The target is GDP-mannose pyrophosphatase from Yersinia pestis: MSVKIENIQCELLSKNWFKLHKYTFDLKTDEGTSVQQIREVYDRGNGATILLYNRQQGTVVLIEQFRMPTYVNGNASGMLLEACAGLLDNDSPEACIRREAMEETGYQVDKVQKLFEAYMSPGGVTELVYFFAAEYHPDQKITDEVGVEDEVIEVVELPFHDALAMVADGRIKDGKTIMLLQYAQIHFFPSSLTPQRC

The starting design is an 87-residue minibinder: QLSPATRARQNKLRRFTAMIIDDNFYYFLRRRFGKSGQSADHPDFPVTREEKDAMKAAFRERIEPGALMTFAQHREIFAEVVAEIRQ

The predicted pose of the binder on its target:
């Protein structure tokens, strides 16, 4: 199925730090559908995220911070355990994520690996997130001063398999973090090279 | 007289060192002046683009090529650069 979009109208609904618009448009499919749709679209810009992992220690570095949207939607503490992430702010994704890793975790890593890109909530939000990973070492933690302005961030180093268990039992609910941990399970922390049979 | 292979290795080291210097500069800049989710022309942005460019250039100039400097030494250089340019 392919689509053609026509007659796009855009109305600003809210502008503060970020923008909310109402889009009205005609959607036509090659299967004969012709319909007008109305969608609210929230634009907060694009972001980057990184998983810091250490294969020798079997550990990852995550951060914990308060997230108002989760607090208002059933997360009683408002606290969320996440991979380091931030908005691009006119930087390249790699420059952004190197900056964010230092700001949020205190680690200055040697090499970052680009993994993939993903829309995080395409039903209502424009954000495309660029995904990275980097192997970290303890001597790369160059500062304990984390968070800028009013940010309150706790750095959490934990065993990789504990992080996976937290995904399974719901203590990790952040989508980008789950995606990174599952990628790491496949690519950085394989369980076995040789299958066993009973 | 440098061989092509030696020259290539030196160029790689220079690019890596430049990346570390830039990483530290932006870390110090954003901690001192904030993230500013707004463009440089927004009224509450703490540093103009021209000031930022001047600070970055001065920061790079004060850091000796090939000299081993610590993160703490880079922090001190940043503070001196800000003081010179903002006053």
């Amino acid at each position: 199925m392919s689509v053609k979009i026509e007659n796009i109208q855009c109305e600003l609904l809210s502008k503060n730090w970020f923008k909310l618009h109402k889009y009205t448009f005609d959607l036509k499919t090659d299967e004969g559908t012709s319909v007008q749709q109305i969608r609210e679209v929230y634009d907060r810009g694009n972001g980057a995220t990184i998983l810091l992992y250490n294969r020798q220690q079997g550990t990852v570095v995550l951060i914990e911070q308060f997230r108002m949207p989760t607090y208002v939607n059933g997360n009683a503490s408002g606290m969320l355990l996440e991979a380091c992430a931030g908005l691009l702010d006119n930087d390249s994704p790699e420059a952004c994520i190197r900056r964010e890793a230092m700001e949020e975790t205190g680690y200055q890593v040697d090499k970052v690996q680009k993994l993939f890109e993903a829309y995080m909530s395409p039903g209502g939000v424009t954000e495309l997130v660029y995904f990275f990973a980097a192997e970290y070492h303890p001597d790369q933690k160059i500062t304990d001063e984390v968070g800028v302005e009013d940010e309150v961030i706790e750095v959490v180093e934990l065993p990789f398999h504990d992080a996976l268990a937290m995904v399974a039992d719901g203590r990790i609910k952040d989508g980008k973090t789950i995606m990174l941990l599952q990628y790491a399970q496949i690519h950085f922390f394989p369980s076995s090279l040789t299958p066993q049979r009973c | 007289q440098l061989s092509p292979a030696t020259r290539a290795r030196q160029n790689k080291l220079r690019r890596f060192t430049a990346m570390i210097i830039d990483d530290n500069f932006y870390y110090f800049l954003r901690r001192r002046f904030g993230k500013s989710g707004q463009s440089a022309d927004h009224p509450d942005f703490p540093v103009t683009r021209e000031e930022k460019d001047a600070m970055k250039a001065a920061f790079r100039e004060r850091i000796e090529p090939g000299a081993l400097m610590t993160f703490a030494q880079h922090r001190e250089i940043f503070a001196e650069v800000v003081a010179e340019i903002r006053q």

The site combines a target helix bearing Arg98, Arg99, Met102 and Glu103, the nearby Gln108 and Asp110, and a long, largely acidic loop from Lys141 to Glu151. The binder meets it mainly through helix 2. All structures and outcomes here are computed by a model, and none is measured at the bench. Each round mutates the best design so far, called the template.

## Round 1: R31A and F71R

Together, R31A and F71R sharply decrease predicted affinity. In the template, Arg31 of helix 2 lies against target Glu145 and hydrogen-bonds to the Gly147 backbone, while Phe71 of helix 4 rests on target Ile142 and Thr143. The variant cannot be placed reliably. Losing arginine's reach or putting a charge beside a hydrophobic residue could each be responsible.

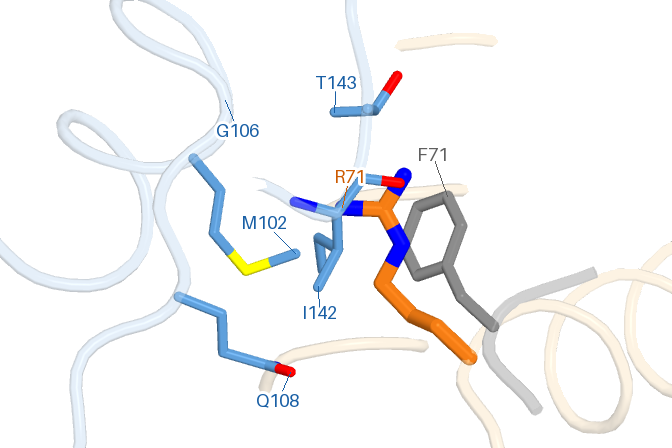
F71R overlaid on the template's pose, with the old side chain gray, the new one orange, and target residues including Ile142 and Thr143 blue. Each close-up shows one of several predicted models, with close polar atoms joined by dashes; a bond that most other predictions lack is treated as absent in the text.

## Round 2: R75P

With R75P, the design is predicted to bind far worse. Arg75, in binder helix 4, forms a salt bridge with target Glu145. Proline removes the charge and probably disrupts the helix, although the model offers no dependable complex to inspect.

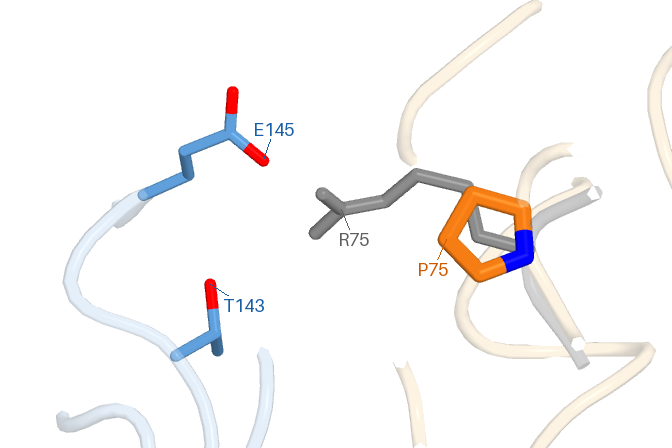
R75P overlaid on the template's pose, near target Thr143 and Glu145.

## Round 3: G34S

G34S makes binding much less likely, by the model. Binder Gly34 sits in a loop and only grazes target Glu149, so contacts do not explain why the variant's placement becomes uncertain. The loop may need a backbone conformation that glycine adopts more easily than serine.

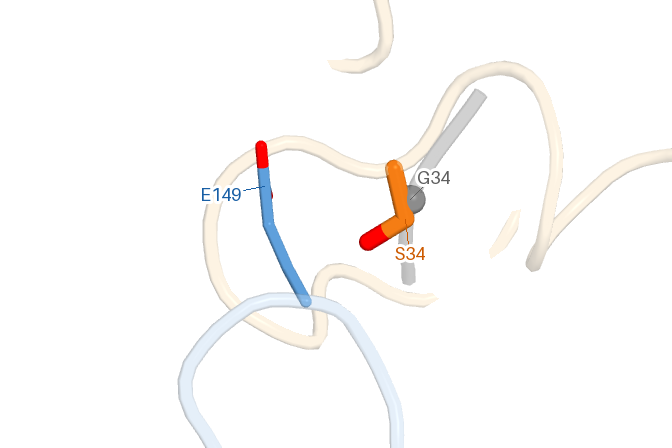
G34S beside target Glu149.

## Round 4: Q38L and F71W

Predicted affinity falls steeply with Q38L and F71W. The binder's loop residue Gln38 has no stable partner, whereas Phe71 touches target Ile142 and Thr143. Tryptophan may be too bulky there, but the variant's binding geometry is unresolved and the two effects cannot be separated.

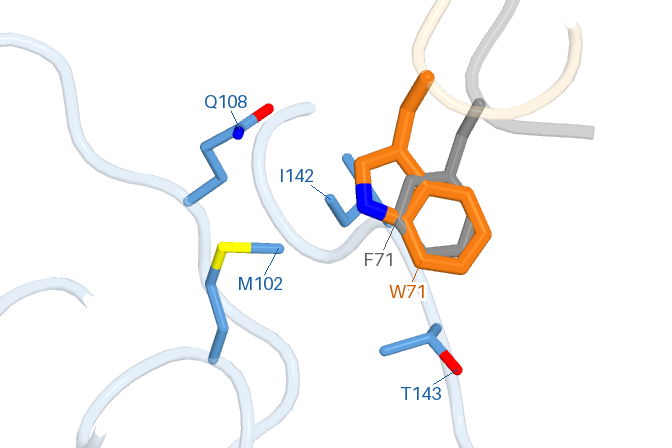
F71W overlaid on the template's pose, near target Met102, Ile142 and Thr143.

## Round 5: M19N

The M19N variant is predicted to bind far better and replaces the starting design as the template. At this helix 2 position, methionine and asparagine both lie against target Arg98, but the binder shifts. Its Leu2 and Arg9 now reach target Glu145 and Lys141, respectively, and its Thr6 hydrogen-bonds to target Asp144. In exchange, binder Phe16, Asp23 and Arg30 lose their respective contacts with target Asp110, Met102 and Asp89. The smaller, polar side chain may help indirectly, by allowing a pose that engages the binder's N-terminal segment.

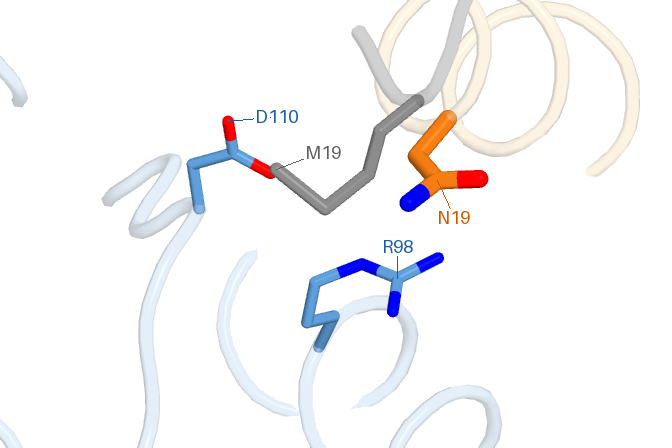
M19N with target Arg98 and Asp110.

## Round 6: R14Y and S39A

R14Y with S39A leaves predicted affinity about the same, and neither loop mutation is kept. Arg14 hydrogen-bonds to the target's Asp139 backbone and touches Ile142, while tyrosine merely brushes Asp139. Ala39 loses serine's faint contact with target Asp89. New contacts, including binder Gln10 against target Ile142, may compensate.

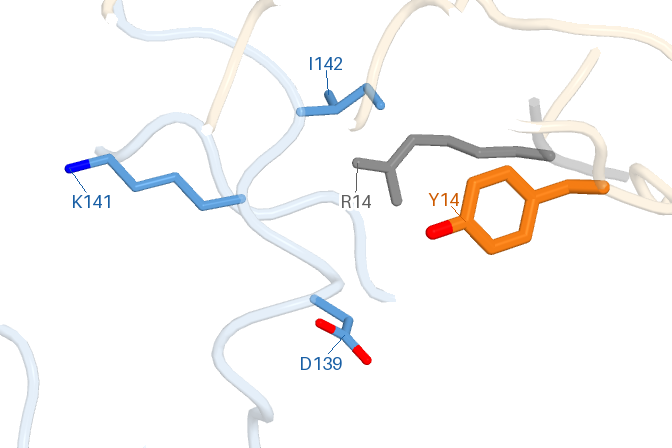
R14Y with target Asp139, Lys141 and Ile142.

## Round 7: R30K and Q38M

Predicted affinity increases with R30K and Q38M, and both enter the template. On helix 2, Lys30 keeps arginine's salt bridge to target Glu103 but gives up Val148 and Glu149. Binder position 38 still has no lasting contact. Nearby, binder Ser36 gains a backbone hydrogen bond to target Glu149 and a contact with Glu151. A better-seated loop may explain the gain, which cannot be assigned to either mutation alone.

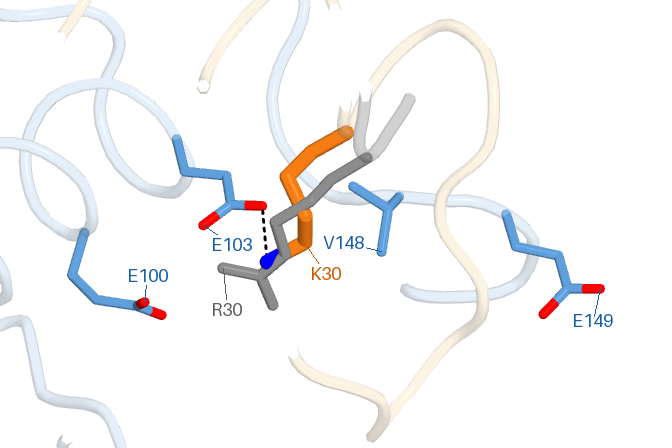
R30K with target Glu103, Val148 and Glu149.

## Round 8: G37F

By the model, the G37F variant is much less likely to bind. In the binder loop, Gly37 lightly touches target Trp17 and Glu151, while phenylalanine finds no consistent partner. The pose shifts and binder Ser36 loses both its contacts, suggesting that a large side chain distorts this loop.

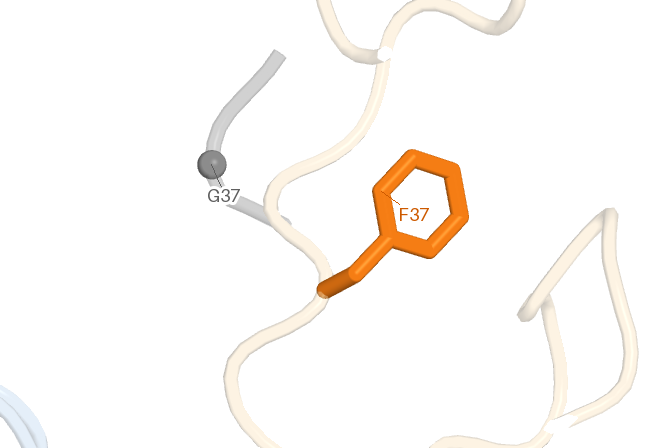
G37F, with the old binder overlaid on the new pose and no target residue close enough to draw.

## Round 9: D23H

D23H causes a large drop in predicted affinity. Asp23, on helix 2, forms salt bridges with target Arg98 and Arg99. Histidine is bulkier and lacks the negative charge, a likely reason why the model no longer settles on a binding mode.

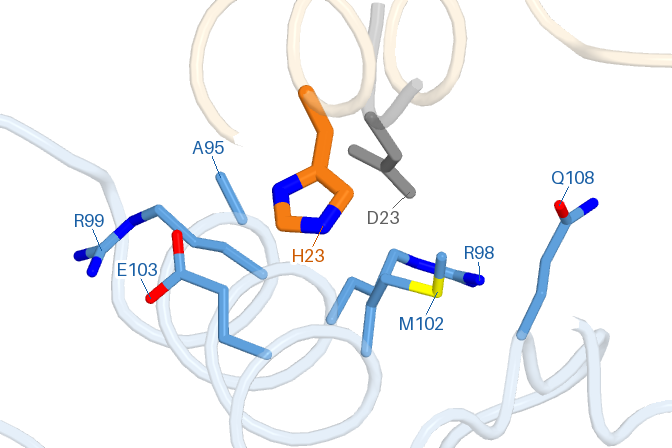
D23H with target residues including Arg98, Arg99 and Met102.

## Round 10: I20Y

The design carrying I20Y is predicted to bind much worse. Ile20 of helix 2 rests against target Gln108 and Asp110. Tyrosine keeps the first contact and hydrogen-bonds to Asp110, but binder Thr6, Arg9 and Arg14 lose contacts with target Thr143, Lys141 and Asp139, respectively. Accommodating the ring seems to cost more than the new bond returns.

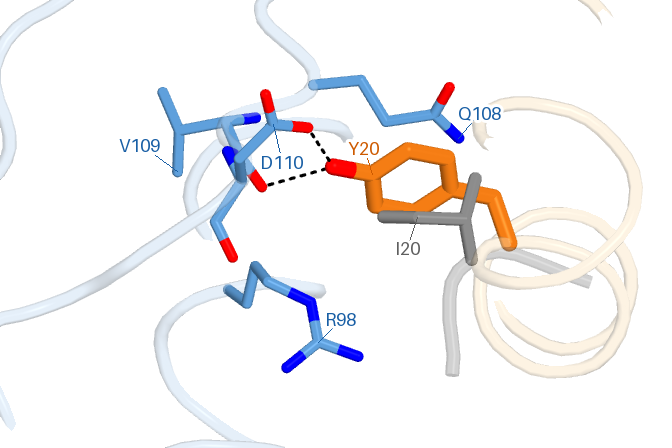
I20Y with target Arg98, Gln108 and Asp110.

## Round 11: I20Q and K30R

Combining I20Q and K30R makes little difference to predicted affinity, so the template stands. Gln20 still touches target Gln108 and adds a backbone hydrogen bond to it, but leaves Asp110. Arg30 preserves the salt bridge to target Glu103 and reaches Val148. Both seem tolerated, though opposing effects could cancel.

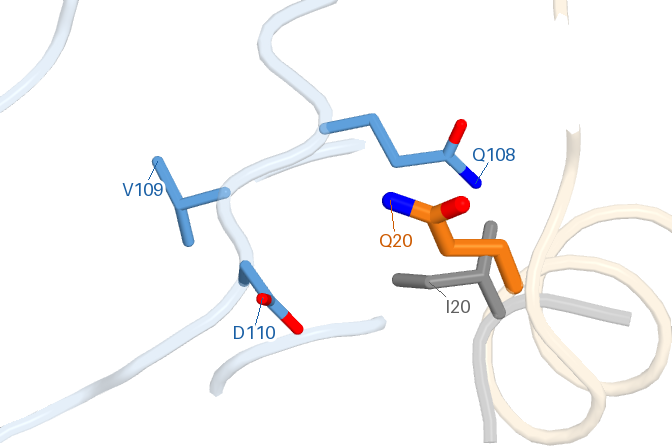
I20Q with target Gln108, Val109 and Asp110.

## Round 12: D41S

The D41S variant is predicted to bind about as well as the template and is not kept. Asp41, in a binder loop, hydrogen-bonds to target Asn90 but sits near the like-charged Asp89. Serine hydrogen-bonds to Asp89 instead, so relief from repulsion may balance the lost bonds.

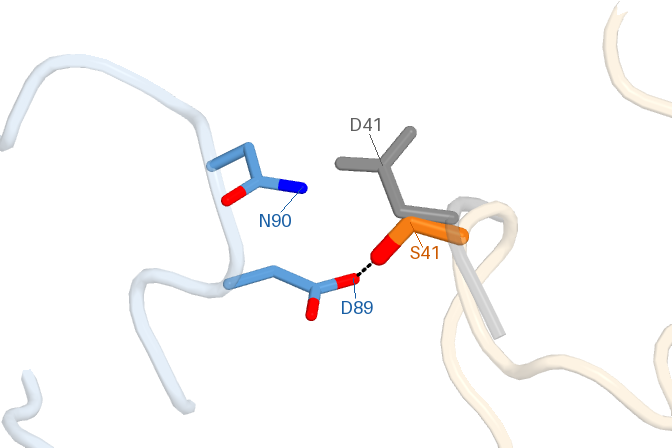
D41S with target Asp89 and Asn90.

## Round 13: I20V and D23T

Predicted affinity decreases greatly with I20V and D23T. Val20 retains target Gln108 but loses Asp110, and Thr23 trades the salt bridges to target Arg98 and Arg99 for contact with Met102. The missing charge is a plausible cause, as in round 9, though valine may contribute.

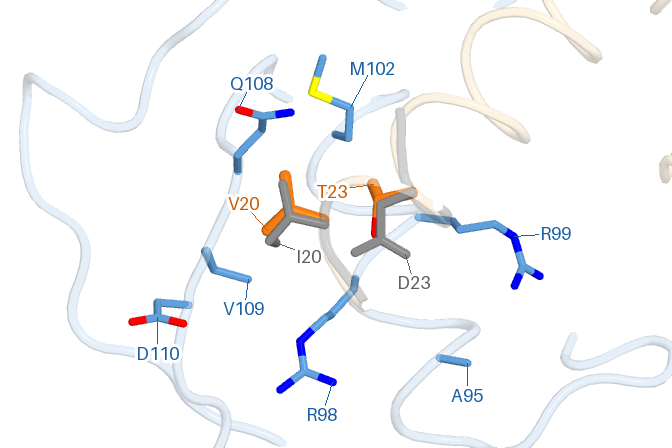
D23T and I20V with target Arg98, Arg99, Met102, Gln108 and Asp110.

## Round 14: Q1H and Y27R

The model rates binding far less likely with Q1H and Y27R. The binder's first residue is peripheral in either form. Tyr27 of helix 2 lies against target Met102, Glu103 and Thr143, hydrogen-bonding to Thr143 and the Glu145 backbone. Arginine keeps only the Met102 and Glu145 interactions. The ring probably spans the target's helix and loop better, although Y27R is not tested alone.

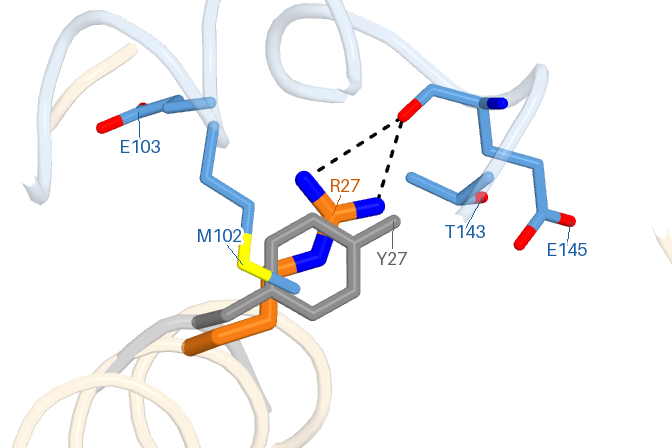
Y27R with target Met102, Glu103, Thr143 and Glu145.

## Round 15: D23E

D23E decreases predicted affinity. Glutamate keeps the salt bridge to target Arg98 but loses Arg99, and binder Asn19 also parts from Arg98. The penalty is milder than with histidine, suggesting that the charge helps while aspartate's shorter reach fits the arginine pair better.

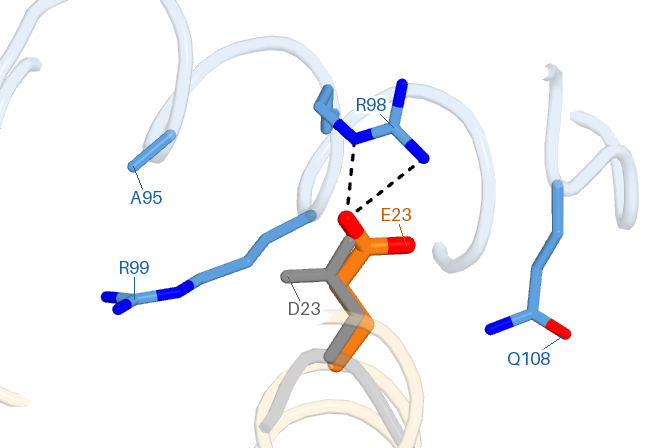
D23E with target Arg98, Arg99 and Gln108.

## What the target wants

The best design overall comes from round 7 and carries M19N, R30K and Q38M: QLSPATRARQNKLRRFTANIIDDNFYYFLKRRFGKSGMSADHPDFPVTREEKDAMKAAFRERIEPGALMTFAQHREIFAEVVAEIRQ

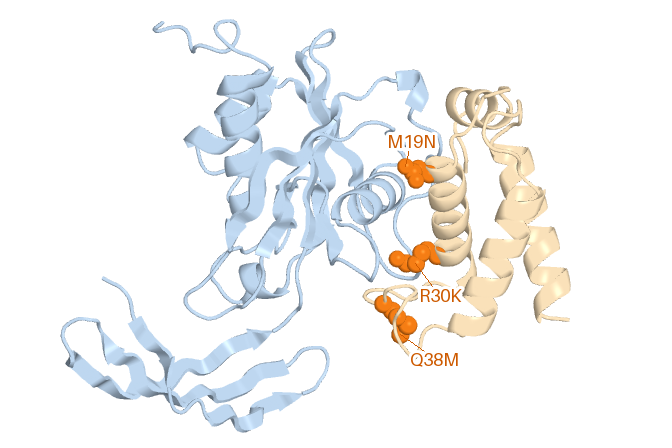
The final complex, with the target pale blue, the binder pale orange, and side chains that differ from the start as orange spheres.

The predictions favor an interface built on binder helix 2: a short acid at 23 for target Arg98 and Arg99, tyrosine at 27 for Met102 and Thr143, and a positive side chain at 30 for Glu103. Binder position 20 suits a medium-sized residue against target Gln108. Asparagine is strongly preferred to methionine at 19, apparently because the binder's N-terminal segment can then engage the acidic loop.

They also favor keeping binder Gly34, Gly37 and Arg75 and, on evidence from paired mutations only, Arg31 and Phe71. They weigh against proline in helix 4, bulky rings at 20 or 37, and losing the charge or lengthening the side chain at 23.